The target is a DUF3575 domain-containing protein from Bacteroidia. Its site combines strand residues and a short helical stretch with loops that carry aromatic and acidic side chains. The binder is a nanobody (VHH), followed here through a ranked series of variants. All structures and binding effects described below come from computational prediction, and none has been measured.

Target sequence: MILRHIYSHMRYLKRTFFIFILCISLSAHTQAQKTIAVKTNIPYWATASPNLGVEVAFRHKMTFELSGGYNPFEFGNDKQWKHWIIWPEARYWLNETFNGHSIGLHGVFAGFDVGGLELPFNLVPELKNRRVEGNINGIGLSYGYAWIIGNSLLLEVSAGAGYGRLKYDVFTNGDNGYKTDYGQKHYIGPTKGAISLVYLF

Starting nanobody: EVQLVESGGGLVQPGGSLTLSCAASGFIFSALGIAWYRQAPGKKRELVAGIIGLVIIIYMDSVKGRFTISRDNAKNSVYLQMNSLRAEDTAVYYCAAIVMEGFRFRSYWGQGTLVTVSS

Co-folded model of the target and the binder:
């Protein structure tokens, strides 16, 4: 709804969004069977990061999920945990769609602007006095397990790991900070982790 | 391209109330987040209250139950109702709108309005 009010830039977004919705609708069974899921990763909310995922069945035992979350706020004293992250994922369910074991192949795309943070175990101690802005783009594999906990409710645990390219710039702290470093790194490690509440339609 | 103007600050006694207003020009209702920040003398700016998207509201712990953030999309405005004010609430209060530009967050800030809580 908010995006409809920026009309000169929204025409392209509206067509792209409509085409995407149409493609999902054509490949999903929307009658009688529960083929659409909406989910949220519950622990992610504890980091002040609202998040949502939509997953649709498009073939026998196969689903496509688009999920993501963000935190747009800086918290004060040059501390900030700004980020956004998106996971497009294709999943294969070993027994039944939306029940039991699943495996997936996903992308991970994230942008961040973090600084003034004192990480546990003195990890990245330079971040206390620096701001790091960058992105990561990657691909990963995941495993998930879903329990049916009600007529339209699931509980799902999922985790994934993969590879990504991390691009970053390092700045001094403060509003007038200047760039002191930059780089690119290969990242190998965790890419996704969730304990999700899922509602089926 | 978003301009924000705060108003409603002033001198108030402890326990008193104030309502801050933030009038926007531009598309504030399309923002990813809208928030009030404050900066006390000699301290860094900090988040007081925020609205994420349309319905999610966050408050810093020290203002929960005392402050209320709200928005009026028809007037393109954001409000901060401040009740039971304390001396430590003395600060310049800023309105901010956070949007997504080029896959990055961009913040637009007002000029600020001073709130002084003193006997």
């Amino acid at each position: 709804m908010i995006l409809r009010h920026i009309y000169s830039h929204m025409r392209y977004l509206k067509r792209t969004f409509f085409i995407f919705i149409l493609c999902i609708s054509l490949s999903a069974h929307t009658q009688a069977q529960k083929t659409i899921a909406v989910k949220t990763n519950i622990p992610y909310w504890a980091t002040a990061s609202p998040n949502l995922g939509v997953e649709v069945a498009f073939r026998h035992k196969m689903t496509f999920e688009l999920s993501g979350g963000y935190n747009p706020f800086e918290f004060g004293n040059d501390k900030q945990w700004k980020h956004w992250i998106i996971w497009p994922e294709a999943r294969y369910w070993l027994n039944e769609t939306f029940n039991g074991h699943s495996i997936g192949l996903h992308g991970v795309f994230a942008g961040f602007d973090v600084g003034g943070l004192e990480l546990p175990f003195n990890l990245v101690p330079e971040l206390k006095n620096r701001r790091v802005e960058g992105n990561i783009n990657g691909i990963g594999l995941s495993y998930g397990y879903a329990w049916i906990i009600g007529n339209s409710l699931l509980l799902e645990v999922s985790a994934g790991a993969g590879y990504g390219r991390l691009k970053y710039d390092v700045f001094t702290n403060g509003d007038n900070g200047y760039k002191t470093d930059y780089g690119q790194k290969h990242y190998i490690g965790p890419t996704k982790g969730a304990i999700s509440l899922v509602y089926l339609f | 391209e978003v301009q924000l103007v705060e108003s409603g600050g002033g001198l108030v006694q402890p326990g008193g109330s104030l309502t801050l207003s933030c009038a926007a020009s531009g598309f504030i209702f399309s923002a990813l987040g809208i928030a009030w920040y404050r900066q006390a003398p000699g301290k860094k700016r900090e988040l007081v209250a925020g609205i994420i998207g349309l319905v999610i509201i966050i408050y810093m712990d020290s203002v929960k139950g005392r402050f209320t953030i709200s928005r009026d999309n028809a007037k393109n405005s954001v409000y901060l109702q401040m009740n039971s004010l304390r001396a430590e609430d003395t600060a310049v209060y800023y309105c901010a709108a956070i949007v997504m530009e080029g896959f990055r967050f961009r913040s637009y800030w007002g000029q600020g309005t001073l709130v002084t809580v003193s006997s």

Residues are numbered sequentially along each chain, without an antibody numbering scheme. At the start, CDR1 and CDR2 meet the target around W45, P50, Y70 and F73, while CDR3 reaches from target P72 to W84 and E133. The nanobody framework lies along the target loop from F73 to D78. Every substitution is in the nanobody, and each step is compared with the working design, the best variant up to that point.

## Step 1: I58L + M100L

I58 in CDR2 rests against target F73, and M100 in CDR3 against target W84. Changing both to leucine gives a predicted gain, and the variant becomes the working design. L58 keeps F73 and also reaches target A48, while L100 stays on W84. Framework K44 loses its packing against target D78. A better nonpolar fit is plausible, but neither substitution can be credited alone.

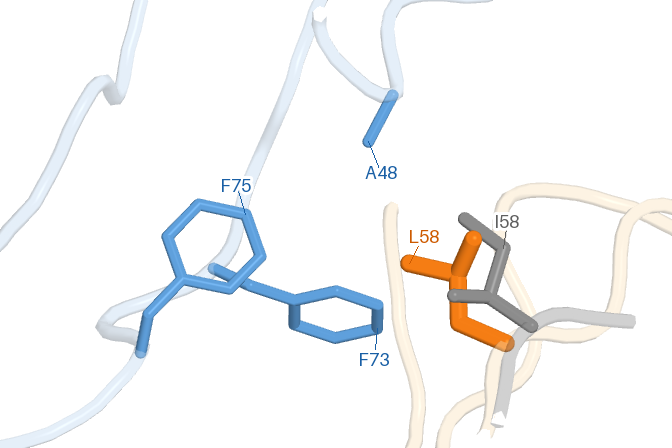
I58L beside target A48, F73 and F75, with the old side chain in gray, the new one in orange and target residues in blue. Each close-up shows one of several predicted models, with close polar atoms joined by dashes; some don't hold up in repeat predictions, and the text doesn't count them.

## Step 2: G33L + I34M + L58N + F105L

In CDR1, G33 grazes target P72 and F73, and I34 grazes F73. L58 contacts target A48 and F73, while F105 in CDR3 sits among target P72, K82, H83 and W84. The result is a large predicted loss, and the set is dropped. No reliable bound arrangement emerges. Crowding at 33, polarity at 58 and removal of the ring at 105 could each contribute.

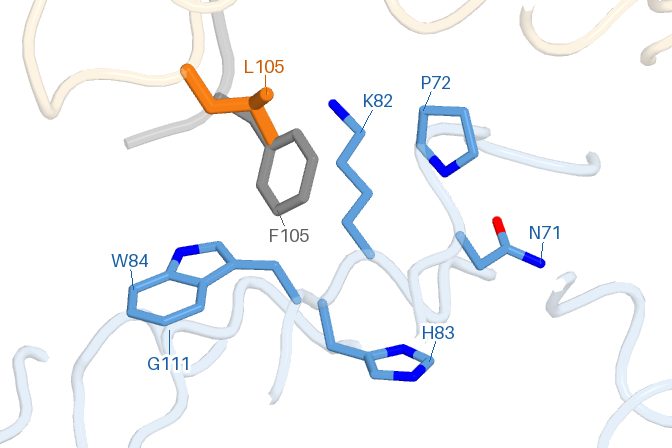
F105L laid onto the earlier design's pose, near target P72, K82, H83 and W84.

## Step 3: I34P

Proline replaces I34, which has only marginal contact with target F73. A large predicted loss follows, so isoleucine stays. The complex cannot be modelled with confidence, and so faint an original contact does not explain the result. Proline lacks an amide hydrogen and restricts the backbone, so it may distort the base of CDR1.

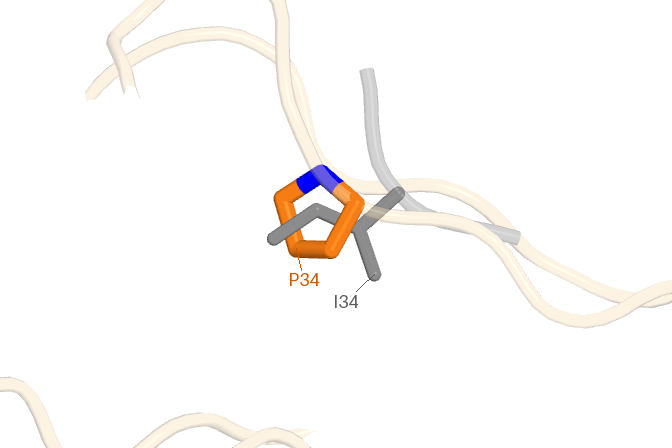
I34P, with no target residue close enough to be drawn.

## Step 4: R104Y

R104 in CDR3 forms a salt bridge with target E133. Tyrosine here brings a large predicted loss and is not kept. The variant's placement on the target is uncertain. The likely cause is removal of the positive charge, since a neutral ring cannot form an ion pair with glutamate.

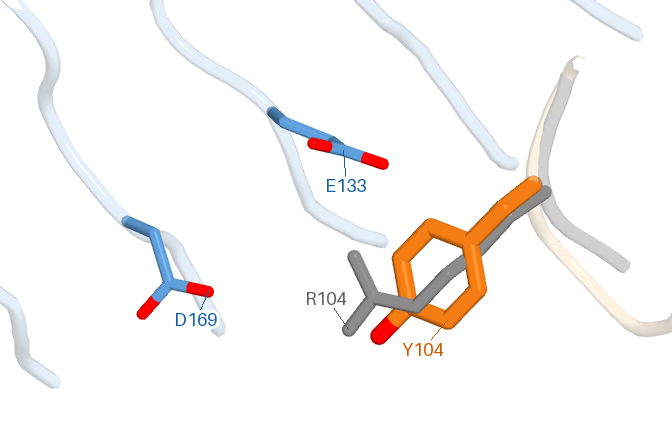
R104Y laid onto the earlier design's pose, with target E133 and D169.

## Step 5: G33E

Glutamate takes the place of G33, which lies just within reach of target P72 and F73. The predicted loss is large, and glycine is retained. Modelling yields no dependable complex. There is probably little room for a side chain here, and burying a charge against these nonpolar rings would add a further cost.

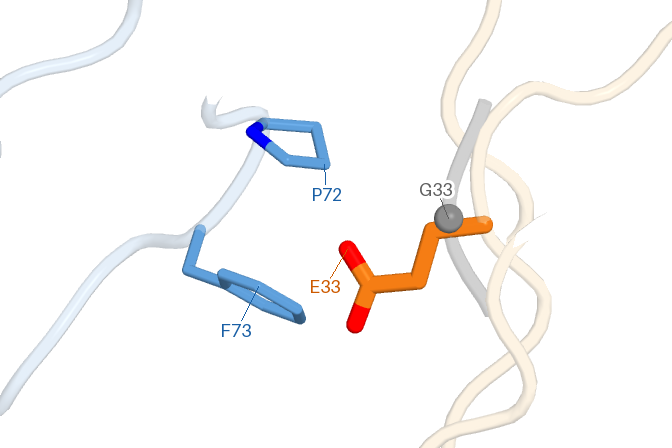
G33E next to target P72 and F73.

## Step 6: A35V + S107K

A35 in CDR1 sets its methyl group against target F73, and S107 in CDR3 brushes target K82. The pair is rejected with a large predicted loss. Its binding geometry is unresolved. Valine may be too bulky beside F73, or the new lysine may be repelled by K82, and this step cannot separate the two.

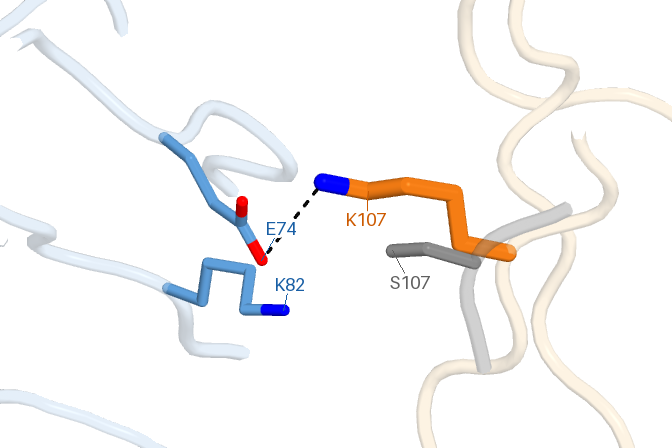
S107K with target E74 and K82.

## Step 7: G33F + I56L + L58I + L100P

G33 lightly touches target P72 and F73, and I56 in CDR2 contacts target W45 and P50. L58 meets target A48 and F73, and L100 meets target W84. Together the substitutions cause a large predicted loss, leaving the working design unchanged. No trustworthy pose is available to show new contacts. A ring at 33 would fit the crowding suspected in step 5, although proline could also bend CDR3 unfavorably.

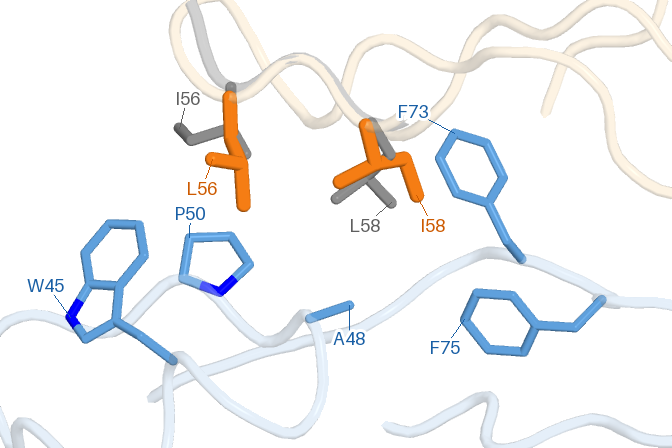
I56L + L58I laid onto the earlier design's pose, with target W45, A48, P50, F73 and F75.

## Step 8: R104G

Glycine removes the side chain of R104, the salt-bridge partner of target E133. This produces a large predicted loss, and arginine stays. The nanobody can no longer be placed with confidence. Since bulky tyrosine and tiny glycine fare alike, the missing charge is a simpler explanation than size.

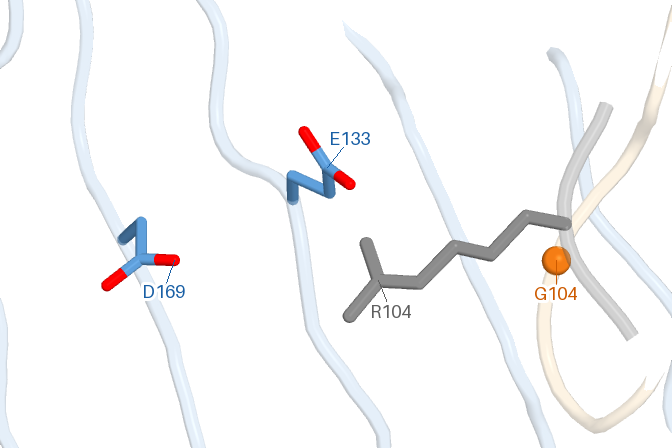
R104G beside target E133 and D169.

## Step 9: L32Y + I56L

L32 in CDR1 lies against target Y70 and hydrogen-bonds to it through the backbone, while I56 contacts target W45 and P50. The variant shows a predicted loss and is set aside. Y32 still touches Y70 but lacks the hydrogen bond. L56 keeps its neighbors and adds target A48. The lost bond may outweigh the added contact, though neither substitution is tested alone.

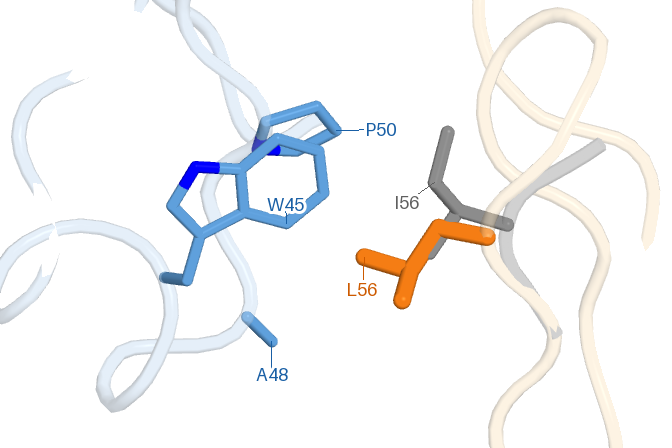
I56L among target W45, A48 and P50.

## Step 10: I34F + I52N + I98M + R104L

I34 skims target F73, and I52 in CDR2 covers target P50, Y70, P72 and F73. In CDR3, I98 contacts target P72 and F73, and R104 pairs with target E133. The outcome is a large predicted loss, and nothing is carried forward.

F34 and M98 keep the earlier contacts. N52 gains a hydrogen bond to Y70 but gives up P72, and L104 touches E133 without a salt bridge. Elsewhere, nanobody F105 reaches target Y70, and framework R45 loses its salt bridge to target E74. Lost charge pairing and a polar group in a nonpolar patch are plausible causes.

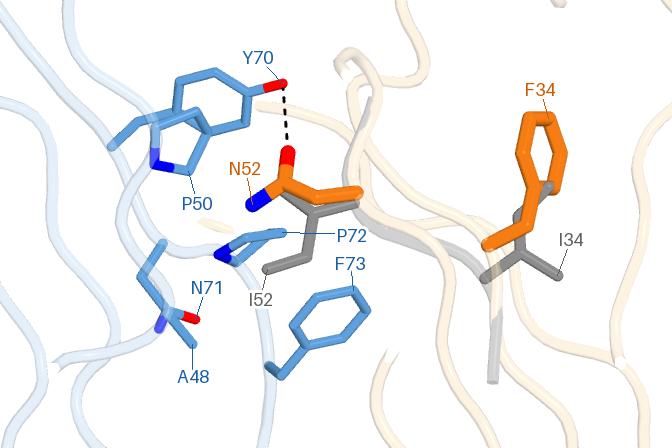
I52N + I34F with target P50, Y70, P72 and F73.

## Step 11: I56W

Tryptophan replaces I56, which leans on target W45 and P50. It yields a predicted gain and enters the working design. W56 preserves those contacts and extends to target I6 and A48. The broad indole ring probably covers more of this nonpolar surface.

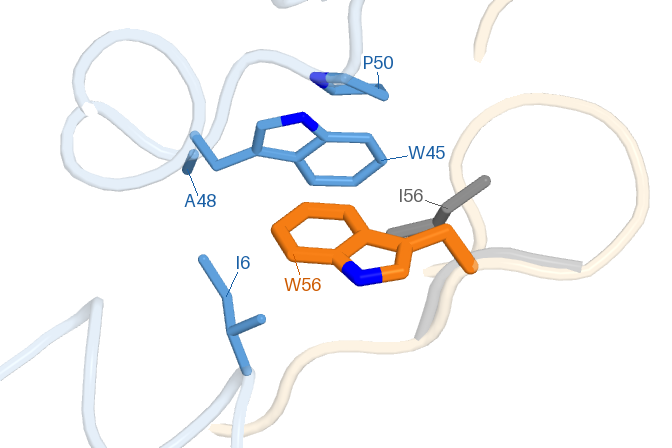
I56W with target I6, W45, A48 and P50, the old binder laid onto the new pose.

## Step 12: G50L + L58F + L100F + F105W

G50 in CDR2 makes glancing contact with target F73, which L58 also touches. L100 lies on target W84, and F105 among target P72, K82, H83 and W84. Enlarging all four leads to a large predicted loss, so the set is discarded. The model settles on no convincing complex. Overpacking around F73 or W84 is a reasonable inference, but it cannot be traced to one position.

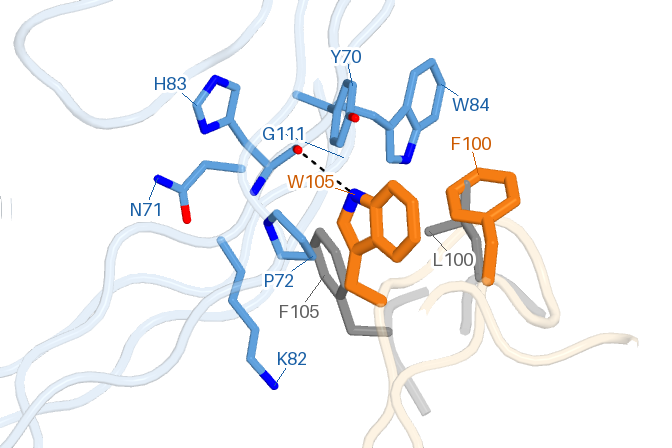
F105W + L100F near target Y70, P72, K82, H83 and W84.

## Step 13: I52F

I52 faces the patch formed by target P50, Y70, P72 and F73. With phenylalanine there is a predicted gain, and the substitution is kept. F52 holds the same partners and adds target N71. Nanobody L58 moves from target F73 to F75, which framework M60 now also touches, and nanobody R104 adds packing against target E133. An aromatic side chain likely fills this ring-lined patch more completely.

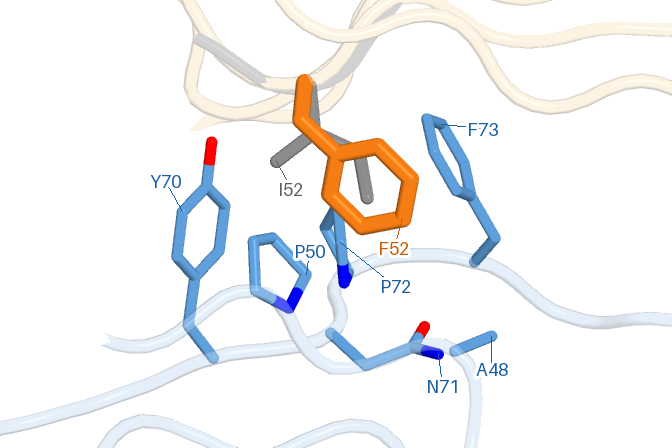
I52F with target P50, Y70, N71, P72 and F73, the old binder laid onto the new pose.

## Step 14: F27S

Serine replaces F27, a CDR1 residue with no persistent target contact. Predicted binding is essentially unchanged, and the working design keeps phenylalanine. S27 makes no lasting contact either, which suggests that this position contributes little to the interface.

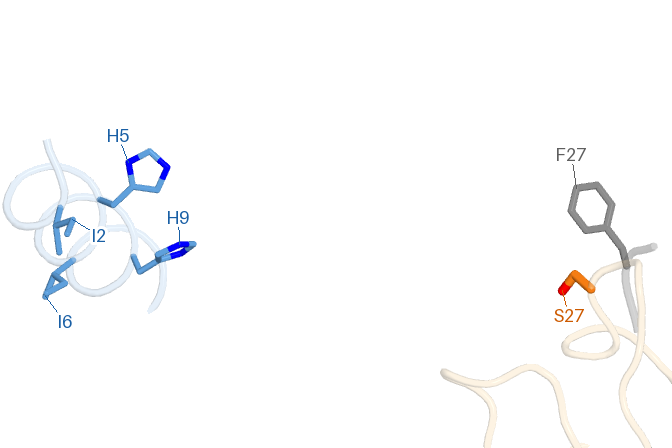
F27S with target I2, H5, I6 and H9.

## Step 15: G33N

Asparagine is placed at G33, on the fringe of target P72 and F73. A large predicted loss results, and glycine remains. N33 presses against P72, and the pose shifts. Nanobody W56 and L58 gain contact with target F73, and I98 with target E74. However, nanobody L32 loses both its hydrogen bond and its packing with target Y70, and F52 loses target N71. A side chain at 33 appears to push the nanobody out of position, consistent with every other variant tried there.

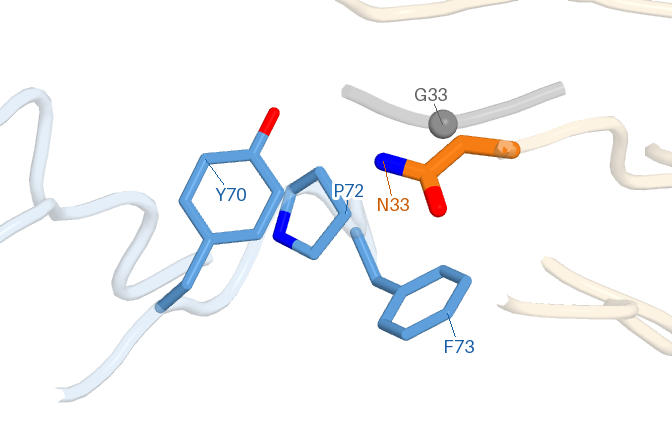
G33N beside target Y70, P72 and F73.

## Step 16: F27M + I51Y + W56I + F103L

F27 has no stable target contact, I51 in CDR2 only grazes target F73, and W56 at this stage contacts target W45 and P50. F103 in CDR3 touches target W84, G134 and N135, with a backbone hydrogen bond to W84. The combination gives a predicted gain and becomes the working design.

M27, Y51 and I56 have the same contacts as the residues they replace. L103 keeps the bond and packing with W84 but loses G134 and N135, and nanobody R104 loses its packing against target E133. These contacts do not explain the gain, although tryptophan at 56 is evidently dispensable in this combination.

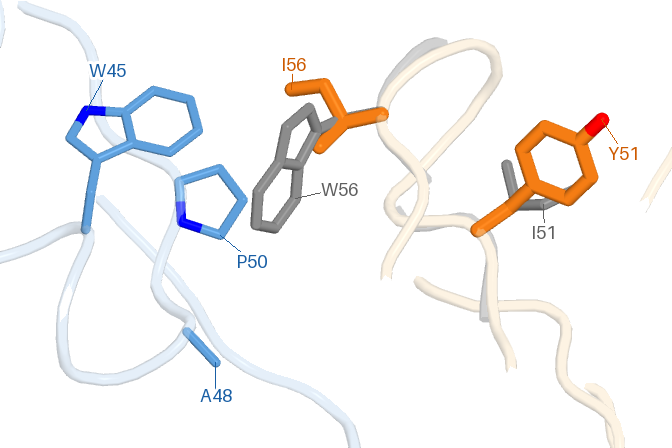
W56I + I51Y with target W45, A48 and P50.

## Step 17: L32P + F52L + L100M + F105M

L32 contacts target Y70 and P72, with a backbone hydrogen bond to Y70. F52 spans target A48, P50 and Y70 through F73. L100 touches target W84, and F105 meets target P72, K82, H83 and W84. This variant incurs a large predicted loss and is not adopted. Its bound position cannot be established. Proline may disturb the backbone bond at 32, and removing the rings at 52 and 105 may leave gaps.

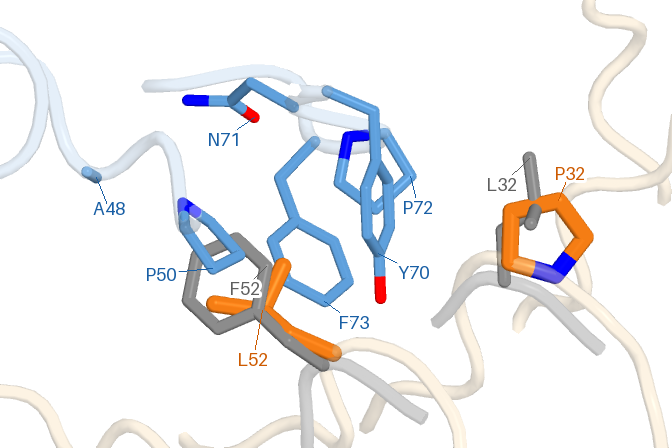
F52L + L32P with target A48, P50, Y70, N71, P72 and F73.

## Step 18: F105G

Glycine replaces F105, whose ring nestles among target P72, K82, H83 and W84. The change carries a large predicted loss, so phenylalanine stays. No credible complex is obtained. The ring probably anchors CDR3, though glycine may also loosen the loop. The variants containing leucine, tryptophan or methionine here agree with this reading, but each includes other substitutions.

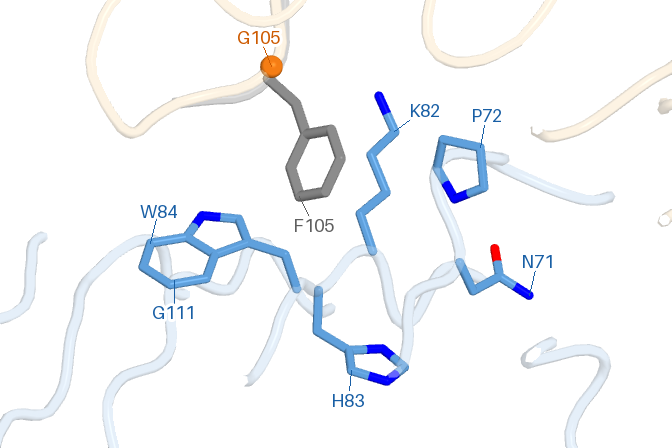
F105G laid onto the earlier design's pose, near target P72, K82, H83 and W84.

## The best design and what the target favors

The best design is the variant from step 16, with a large predicted gain over the start. It carries F27M + I51Y + I52F + I58L + M100L + F103L, with position 56 back at isoleucine, and its interface is modelled with confidence.

Final nanobody: EVQLVESGGGLVQPGGSLTLSCAASGMIFSALGIAWYRQAPGKKRELVAGYFGLVIILYMDSVKGRFTISRDNAKNSVYLQMNSLRAEDTAVYYCAAIVLEGLRFRSYWGQGTLVTVSS

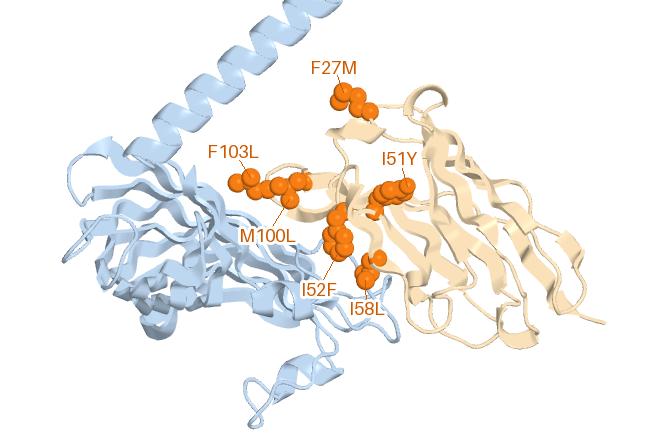
The whole final complex, with the target in pale blue, the nanobody in pale orange and side chains that differ from the start as orange spheres.

The predictions favor a close nonpolar fit around target Y70, P72 and F73. Phenylalanine suits nanobody position 52, supported by L32, A35 and I98 and by backbone hydrogen bonds from L32 and G53 to target Y70. Nanobody position 56 covers target W45 and P50 with isoleucine or tryptophan, the latter ranking higher in a direct comparison. In CDR3, the favored arrangement has phenylalanine at 105, leucines at 100 and 103 against target W84, and arginine at 104 pairing with target E133 and D169.

The framework also contributes in the model, although no step tests it. Its L47 and M60 join CDR2 L58 around target F75, and its Y37 hydrogen-bonds to the backbone of target E74. Framework K44 forms a salt bridge with target D78, and R45 with target E74 and D175.

The predictions argue against adding a side chain at nanobody position 33, placing proline at 34, removing the charge at 104 or stripping the ring from 105. With less certainty, because the evidence comes from combined substitutions, they also disfavor extra bulk at 35 and 50, polar residues at 52 and 58, and changes that break the backbone hydrogen bond at 32.